How can a binder grip a site that mixes the polar backbone of a β-strand with oily and charged side chains? Every backbone group it covers needs a hydrogen-bond partner in place of water, while the nonpolar surface needs a close fit. That is the problem a nanobody faces on this DUF2442 domain-containing protein from Paraburkholderia.

Target sequence: MRGVVFDLRFDNTHLLLNLSDGQSVRFPLNWFPVLKAATATEREHFAISLDQQQLFWPEIDEDLNVAALL

Starting nanobody: QVQLVESGGGLVQAGGSLRLSCAASGRTFSTMIMAWFRQAPGKEREFVAAVFPRGRTVYADSVKGRFTISRDNAKNTVFLQMNSLKPEDTAVYYCAAIDLSDNTTDVDNPHYWGQGTQVTVSS

Predicted complex (target, then binder):
Amino acid sequence: MRGVVFDLRFDNTHLLLNLSDGQSVRFPLNWFPVLKAATATEREHFAISLDQQQLFWPEIDEDLNVAALL
Amino acid sequence: QVQLVESGGGLVQAGGSLRLSCAASGRTFSTMIMAWFRQAPGKEREFVAAVFPRGRTVYADSVKGRFTISRDNAKNTVFLQMNSLKPEDTAVYYCAAIDLSDNTTDVDNPHYWGQGTQVTVSS
Repeated sequence: MRGVVFDLRFDNTHLLLNLSDGQSVRFPLNWFPVLKAATATEREHFAISLDQQQLFWPEIDEDLNVAALL
Repeated sequence: QVQLVESGGGLVQAGGSLRLSCAASGRTFSTMIMAWFRQAPGKEREFVAAVFPRGRTVYADSVKGRFTISRDNAKNTVFLQMNSLKPEDTAVYYCAAIDLSDNTTDVDNPHYWGQGTQVTVSS
């Protein structure tokens, strides 16, 4: 069973999803058009939900259900 | 080990439709991201579409609205329905699988690839 999200990192082309069980998944930003269109600063301004299964970007009105990605 | 076999390619006129199939064998299909890539002559292989284990879909901008990816977990099969085909869609189409159970997974570098099926769209 996979862990929940504990951290998220970005570079110019990818996001890295770090999970609580020690696993990581790299996704291309092209798969997330709102994040791809955002500035690097906007992408870094995210919040993790209390159950650690959702990510929110209030500045760009984007939400991701992490469980749906796994 | 996963083996992927594509089928359904062929010659079709512009505006037409094709449905590609990819049969997977080996490891558990239901936990993998399944994807289609394509490569036209003289070009780099490019992403077309992906479907996540729980059904979320992603499309390249060039095919959005025209192509639909789907999966049948009971049959270990992924499909690509291609409508409103254009000559620019001419390419070898590859099925790929990304195993999310690895400790570190990079979805841009799938470990499993099919041998490809040719799609030719004439004007």

All structures and changes in binding described here are computed predictions rather than observations. Residues are numbered sequentially along each chain, not by an antibody scheme.

At the start, the binder's CDR3 loop pairs its backbone with target Ser24 and Arg26, while binder Ile33, Phe47, Ala50, Phe52, Val58 and Val107 gather around target Trp31. Each step makes substitutions in the parent sequence, the best nanobody so far, and they carry forward only if the prediction improves.

## Step 1: N103Y and D106Y

Problem: Binder Asn103 pairs backbones with target Ser24, and binder Asp106 forms a salt bridge with target Arg26. What happens if both become tyrosine?

Solution: The variant is a poorer predicted binder, with no reliable placement on the target. Losing the charge opposite Arg26 is a plausible cause.

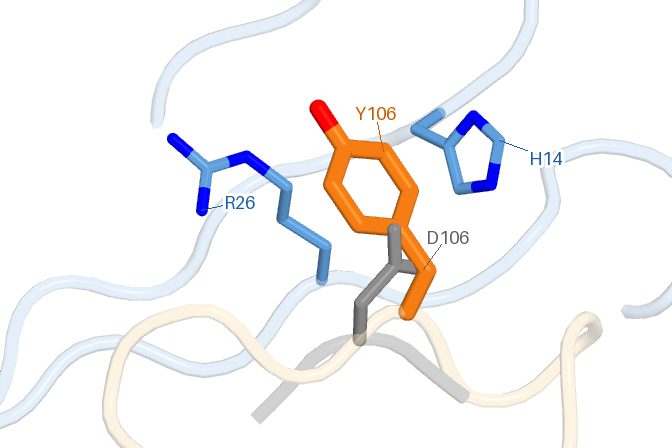
D106Y beside target His14 and Arg26, with the old side chain gray, the new one orange and target residues blue. These views use one predicted model apiece and draw its polar contacts as dashes; some don't hold up in repeat predictions, and the text doesn't count them.

## Step 2: T105H and D106M

Problem: Binder Thr105 pairs backbones with target Ser24 and Arg26 and rests on Val25; binder Asp106 bridges to Arg26. How do histidine and methionine compare?

Solution: They are predicted to weaken binding, and the arrangement is uncertain. Methionine cannot form the salt bridge, and histidine may suit a strand less than β-branched threonine.

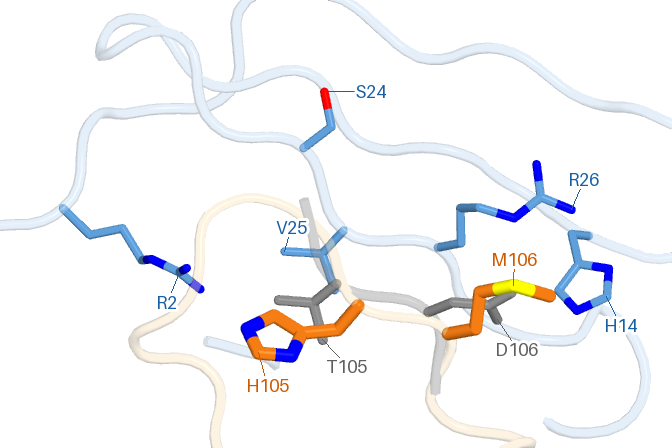
T105H and D106M near target Ser24, Val25 and Arg26.

## Step 3: F52D and V107T

Problem: Binder Phe52 touches target Phe27, Trp31 and Leu69. Binder Val107 pairs backbones with target Arg26 and touches Phe27, Pro28 and Trp31. What does polarity do here?

Solution: It gives a poorer predicted binder whose contacts cannot be trusted. Burying a carboxylate or hydroxyl in this oily patch is probably costly.

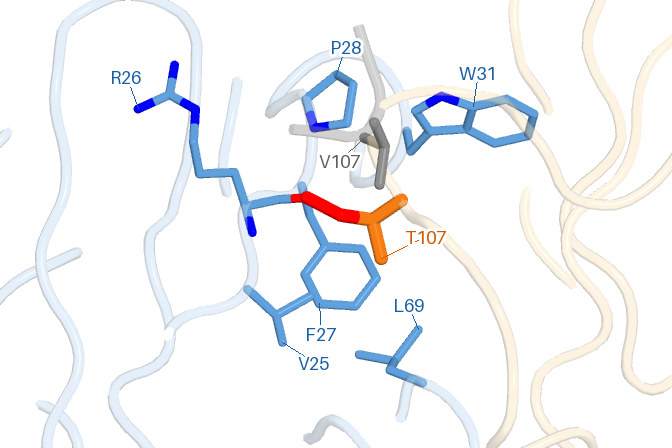
V107T near target Phe27, Pro28 and Trp31.

## Step 4: F52Y and I98A

Problem: Binder Phe52 lies against target Trp31, while binder Ile98 has no consistent target contact. What if the first gains a hydroxyl and the second shrinks?

Solution: Binding is predicted to weaken, and no clear geometry emerges. The hydroxyl may lack a partner, or alanine may leave CDR3 less well supported.

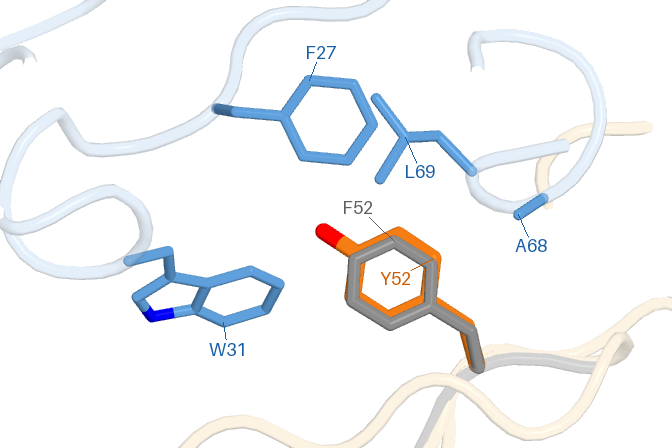
F52Y, overlaid on the parent's pose, near target Phe27, Trp31 and Leu69.

## Step 5: F52Y and V107P

Problem: Binder Phe52 and Val107 both touch target Trp31, and Val107 also bonds to the target Arg26 backbone. How does the same tyrosine fare alongside proline?

Solution: This too is a poorer predicted binder, without a dependable pose. Proline has no backbone NH and may disrupt strand pairing, though the tyrosine could also be responsible.

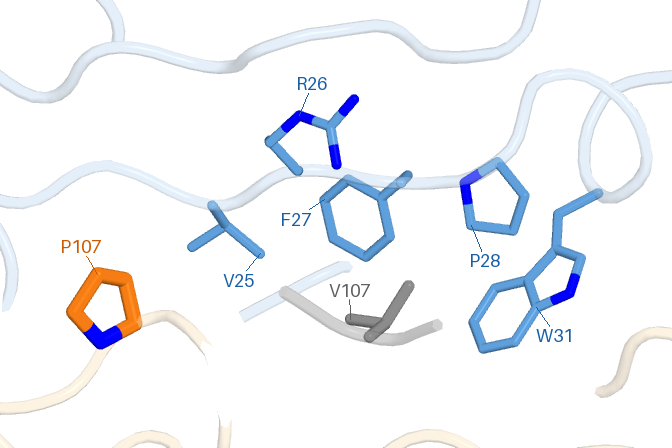
V107P, overlaid on the parent's pose, near target Arg26, Phe27, Pro28 and Trp31.

## Step 6: V107I and D108K

Problem: Binder Val107 meets target Phe27, Pro28 and Trp31; binder Asp108 hydrogen-bonds to target His14 and touches Pro28. What follows from enlarging one and reversing the other's charge?

Solution: The pair is predicted to weaken binding, leaving the contacts unresolved. Isoleucine may crowd its niche, or lysine may be a poor partner for His14.

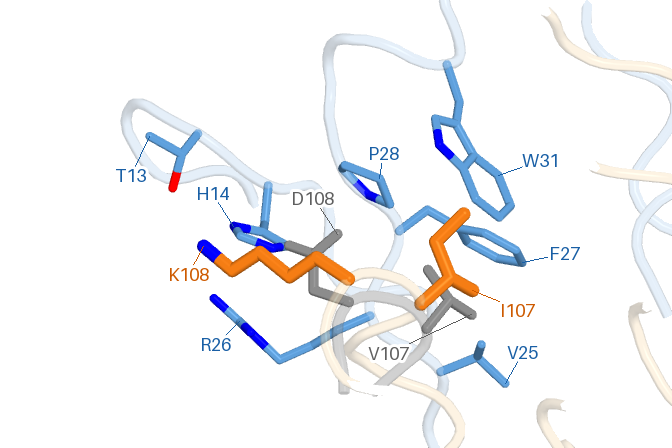
V107I and D108K, overlaid on the parent's pose, near target His14, Pro28 and Trp31.

## Step 7: F52L and T105V

Problem: Binder Phe52 covers target Phe27, Trp31 and Leu69, and binder Thr105 sits against target Val25. What do two aliphatic replacements do?

Solution: They make a better predicted binder, which becomes the parent sequence. Leu52 retains the Trp31 and Leu69 contacts, Val105 keeps the strand pairing, and binder Asp106 now also presses against target Arg26. Valine's methyl probably suits Val25 better than threonine's hydroxyl, but either substitution could supply the gain.

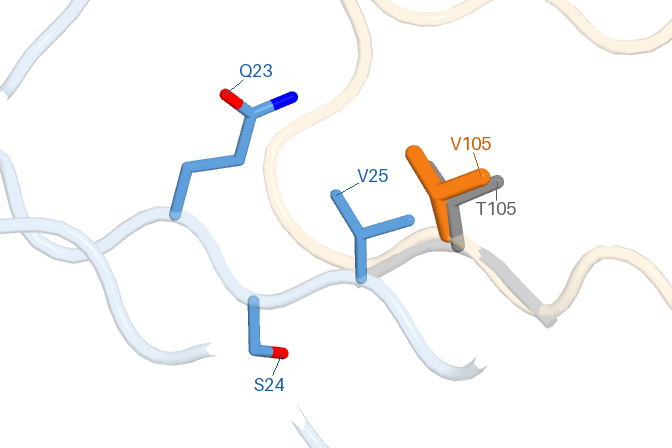
T105V beside target Gln23, Ser24 and Val25.

## Step 8: L52R and R54S

Problem: Binder Leu52 touches target Trp31 and Leu69, while binder Arg54 grazes target Ala67, Ala68 and Leu70. What if the positive charge moves to position 52?

Solution: Binding is predicted to weaken sharply, with no credible pose. The likely difficulty is a charge facing nonpolar side chains.

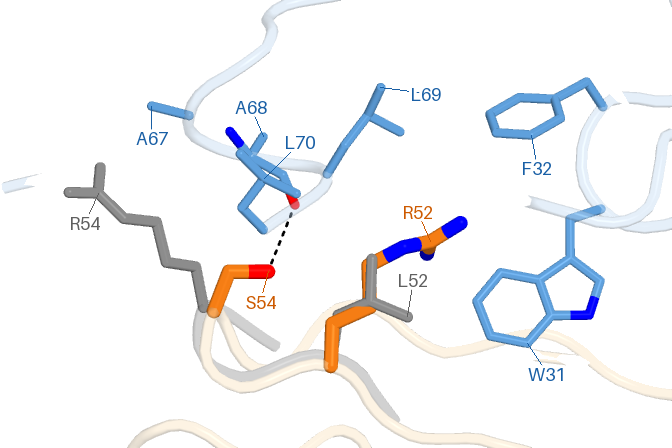
L52R and R54S near target Trp31, Ala68, Leu69 and Leu70.

## Step 9: S101Y and N103G

Problem: Binder Ser101 brushes target Gln23, and binder Asn103 pairs with target Ser24. What comes of adding a ring to one and stripping the other's side chain?

Solution: The result is a poorer predicted binder. Tyr101 reaches target Arg2 and binder Thr104 settles on Ser24, but Gly103 loses the pairing, and binder Leu100 and Asp102 lose backbone bonds to Gln23. Glycine's flexibility may loosen the loop.

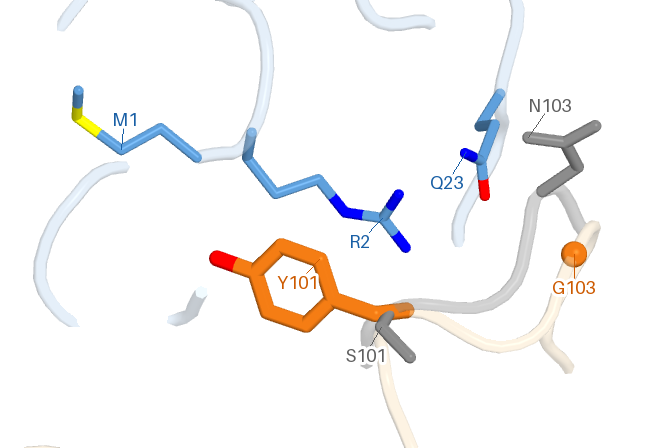
S101Y and N103G near target Arg2 and Gln23.

## Step 10: D102Y and N103T

Problem: Binder Asp102 and Asn103 bond through their backbones to target Gln23 and Ser24, respectively. Do their side chains matter?

Solution: The substitutions are predicted to strengthen binding, and both are kept. The same bonds persist, so contacts do not explain the gain; threonine may favor an extended backbone.

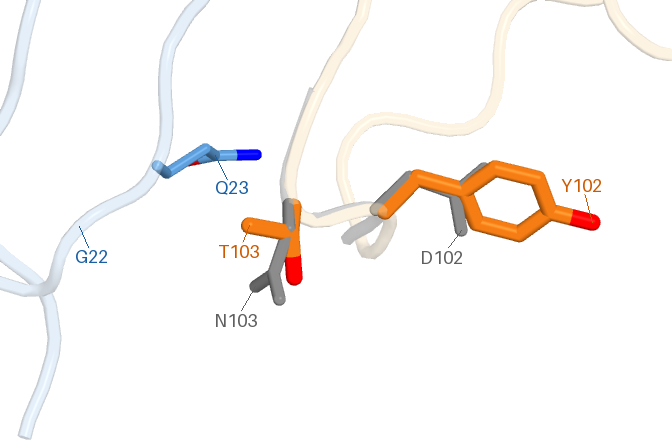
D102Y and N103T beside target Gly22 and Gln23.

## Step 11: L100D and V105K

Problem: Binder Leu100 touches target Leu70 and bonds through its backbone to Gln23; strand-paired binder Val105 rests on target Val25. How are charges received here?

Solution: This is a far poorer predicted binder that cannot be placed reliably. Both charges would probably have to shed water against hydrocarbon, with little in return.

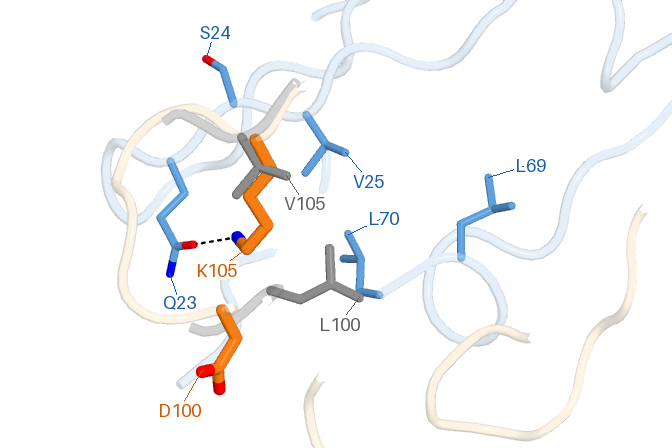
L100D and V105K near target Gln23, Val25 and Leu70.

## Step 12: T31D and T104Y

Problem: Binder Thr31 makes no lasting target contact, and binder Thr104 only skims target Ser24. What do aspartate and tyrosine do at these margins?

Solution: They yield a better predicted binder and join the parent sequence. Tyr104 lies against Ser24, Asp31 lightly touches target Arg2, and binder Leu100 gains a backbone bond to Arg2. Added packing, charge attraction or both may contribute.

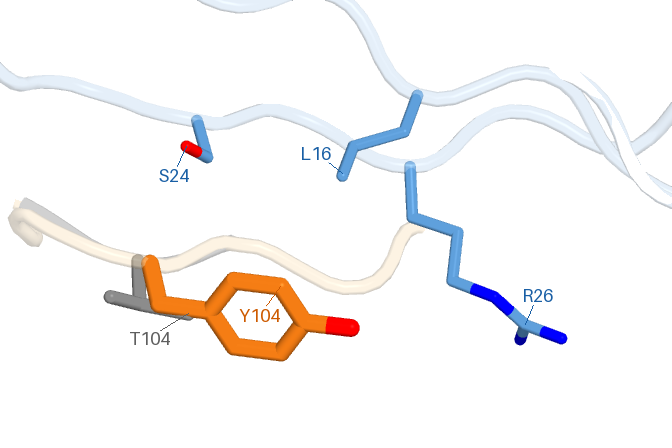
T104Y near target Leu16, Ser24 and Arg26.

## Step 13: Y102F and V105P

Problem: Binder Tyr102 bonds through its backbone to target Gln23, and binder Val105 pairs with target Ser24 and Arg26. What changes with phenylalanine and proline?

Solution: Binding is predicted to weaken greatly. Phe102 keeps its bond and Pro105 still engages target Val25 and Arg26, but both Pro105 and binder Thr103 lose their pairing with Ser24. Proline's missing NH is the likely cause.

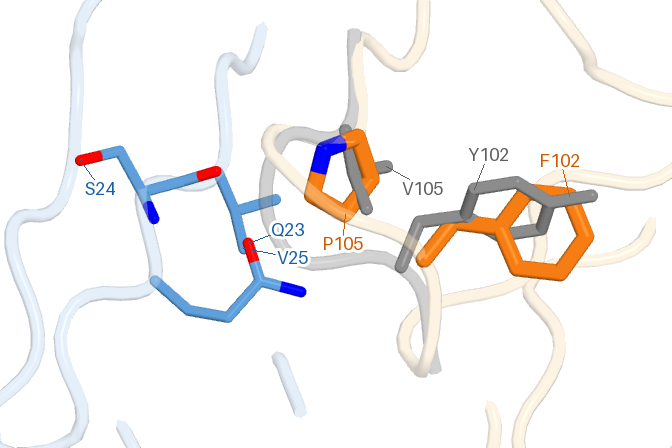
Y102F and V105P beside target Gln23, Ser24 and Val25.

## Step 14: R54N and L100F

Problem: Binder Arg54 grazes target Ala67 and Leu70. Binder Leu100 touches Leu70, with backbone bonds to target Arg2 and Gln23. How do an amide and an aromatic ring fare?

Solution: The variant is a much poorer predicted binder. Asn54 bonds to the target Ala68 backbone and Phe100 reaches target Val25, but the Arg2 bond disappears, and binder Pro53 and Arg56 lose their packing against target Leu70 and Leu69. The larger ring may displace CDR2.

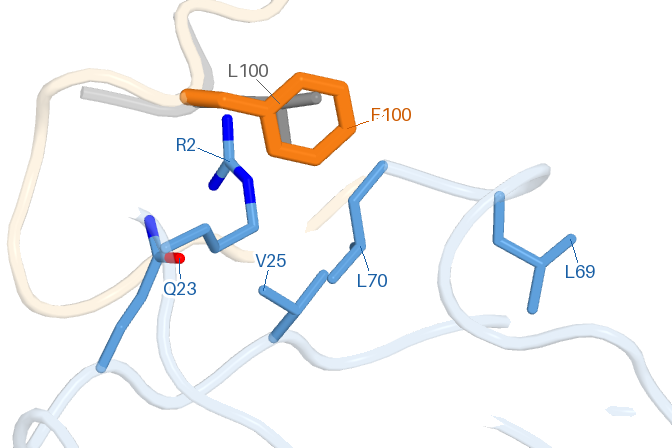
L100F near target Arg2, Val25, Leu69 and Leu70.

## Step 15: I33L and V105T

Problem: Binder Ile33 touches target Trp31, and binder Val105 touches target Val25. What results from two substitutions that hardly alter size?

Solution: They are predicted to weaken binding greatly. Both positions keep their contacts, yet binder Leu52 loses its packing against Trp31, as does binder Val107 against target Arg26. Leucine's different branching may disturb the Trp31 cluster, and threonine restores a hydroxyl beside Val25.

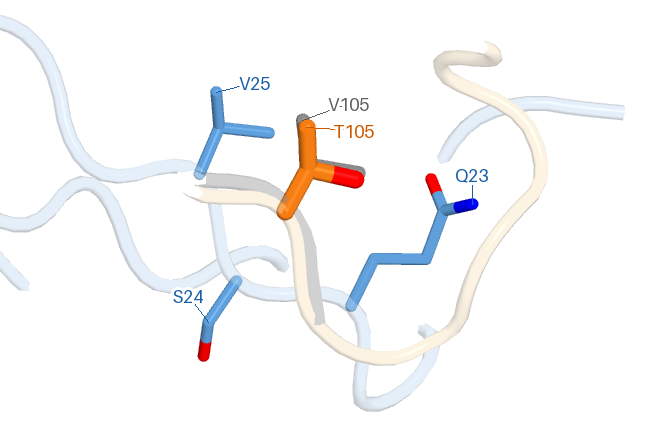
V105T beside target Gln23, Ser24 and Val25.

## Step 16: A50V and Y104P

Problem: Binder Ala50 meets target Trp31, and binder Tyr104 lies on target Ser24. What do valine and proline bring?

Solution: A far poorer predicted binder results. Val50 still meets Trp31, but binder Phe47 no longer does, and Pro104 scarcely reaches Ser24. Binder Thr103 trades its Ser24 pairing for bonds to target Gly22 and Gln23. Proline may distort the strand while valine crowds the cluster.

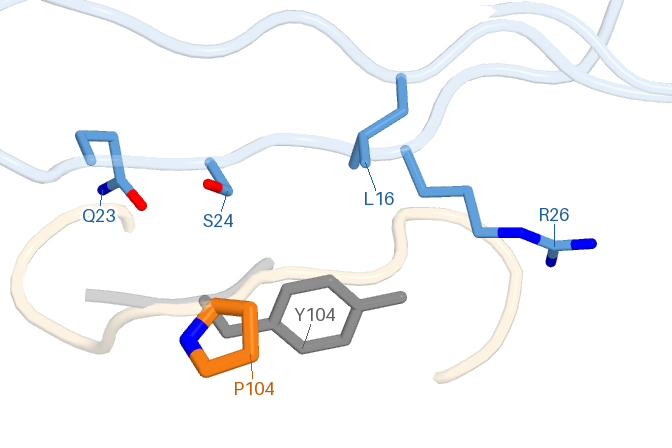
Y104P near target Gln23, Ser24 and Arg26.

## Step 17: L100S and S101F

Problem: Binder Leu100 rests on target Leu70, while binder Ser101 brushes target Gln23. What if the nonpolar bulk shifts along by one residue?

Solution: This is predicted to weaken binding substantially. Ser100 adds a hydrogen bond to target Arg2 and Phe101 leans on that arginine, but position 100 lets go of Leu70, and binder Val107 stops packing against target Arg26. The new contacts apparently cannot repay the lost nonpolar fit.

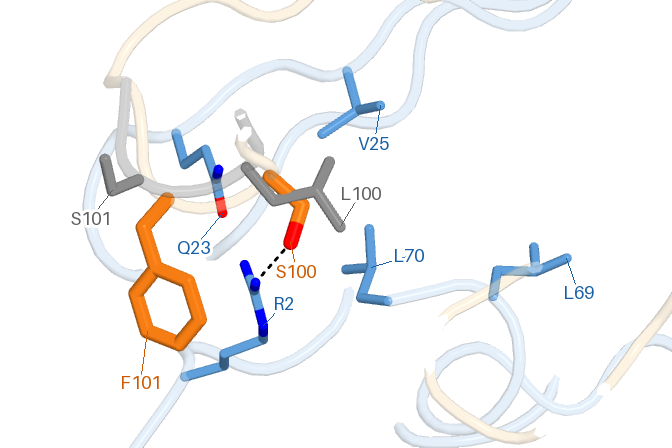
L100S and S101F near target Arg2, Gln23 and Leu70.

## What the target asks for

The best design comes from step 12 and is a far better predicted binder than the start, with moderate confidence in its modelled interface. It carries T31D, F52L, D102Y, N103T, T104Y and T105V.

Final nanobody: QVQLVESGGGLVQAGGSLRLSCAASGRTFSDMIMAWFRQAPGKEREFVAAVLPRGRTVYADSVKGRFTISRDNAKNTVFLQMNSLKPEDTAVYYCAAIDLSYTYVDVDNPHYWGQGTQVTVSS

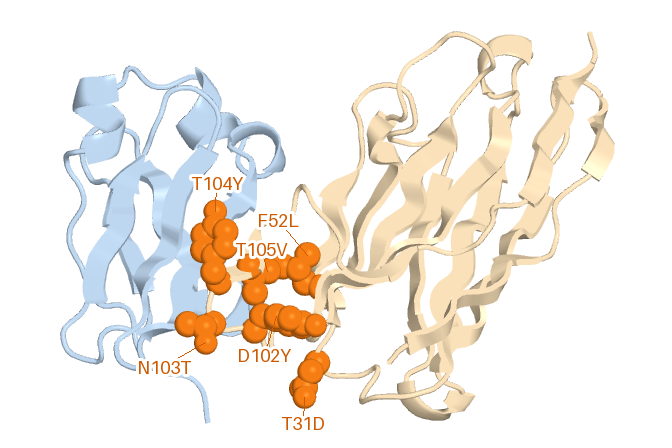
The final complex, with the target pale blue, the binder pale orange and side chains changed from the start as orange spheres.

Because the substitutions come in pairs, preferences at single positions are inferences. The predictions favor a CDR3 strand paired with target Ser24 and Arg26 through β-branched binder Thr103, Val105 and Val107, with tyrosines accommodated at 102 and 104. They also favor keeping binder Asp106 and Asp108 opposite target Arg26 and His14, and perhaps Asp31 near target Arg2.

Around target Trp31, they favor the close nonpolar fit of binder Ile33, Phe47, Ala50, Leu52, Val58 and Val107, with binder Leu100 covering target Leu70. They disfavor charge at binder positions 52, 100 and 105, extra bulk around Trp31, proline or glycine in the paired strand, and new peripheral contacts gained at the expense of backbone pairing or nonpolar packing.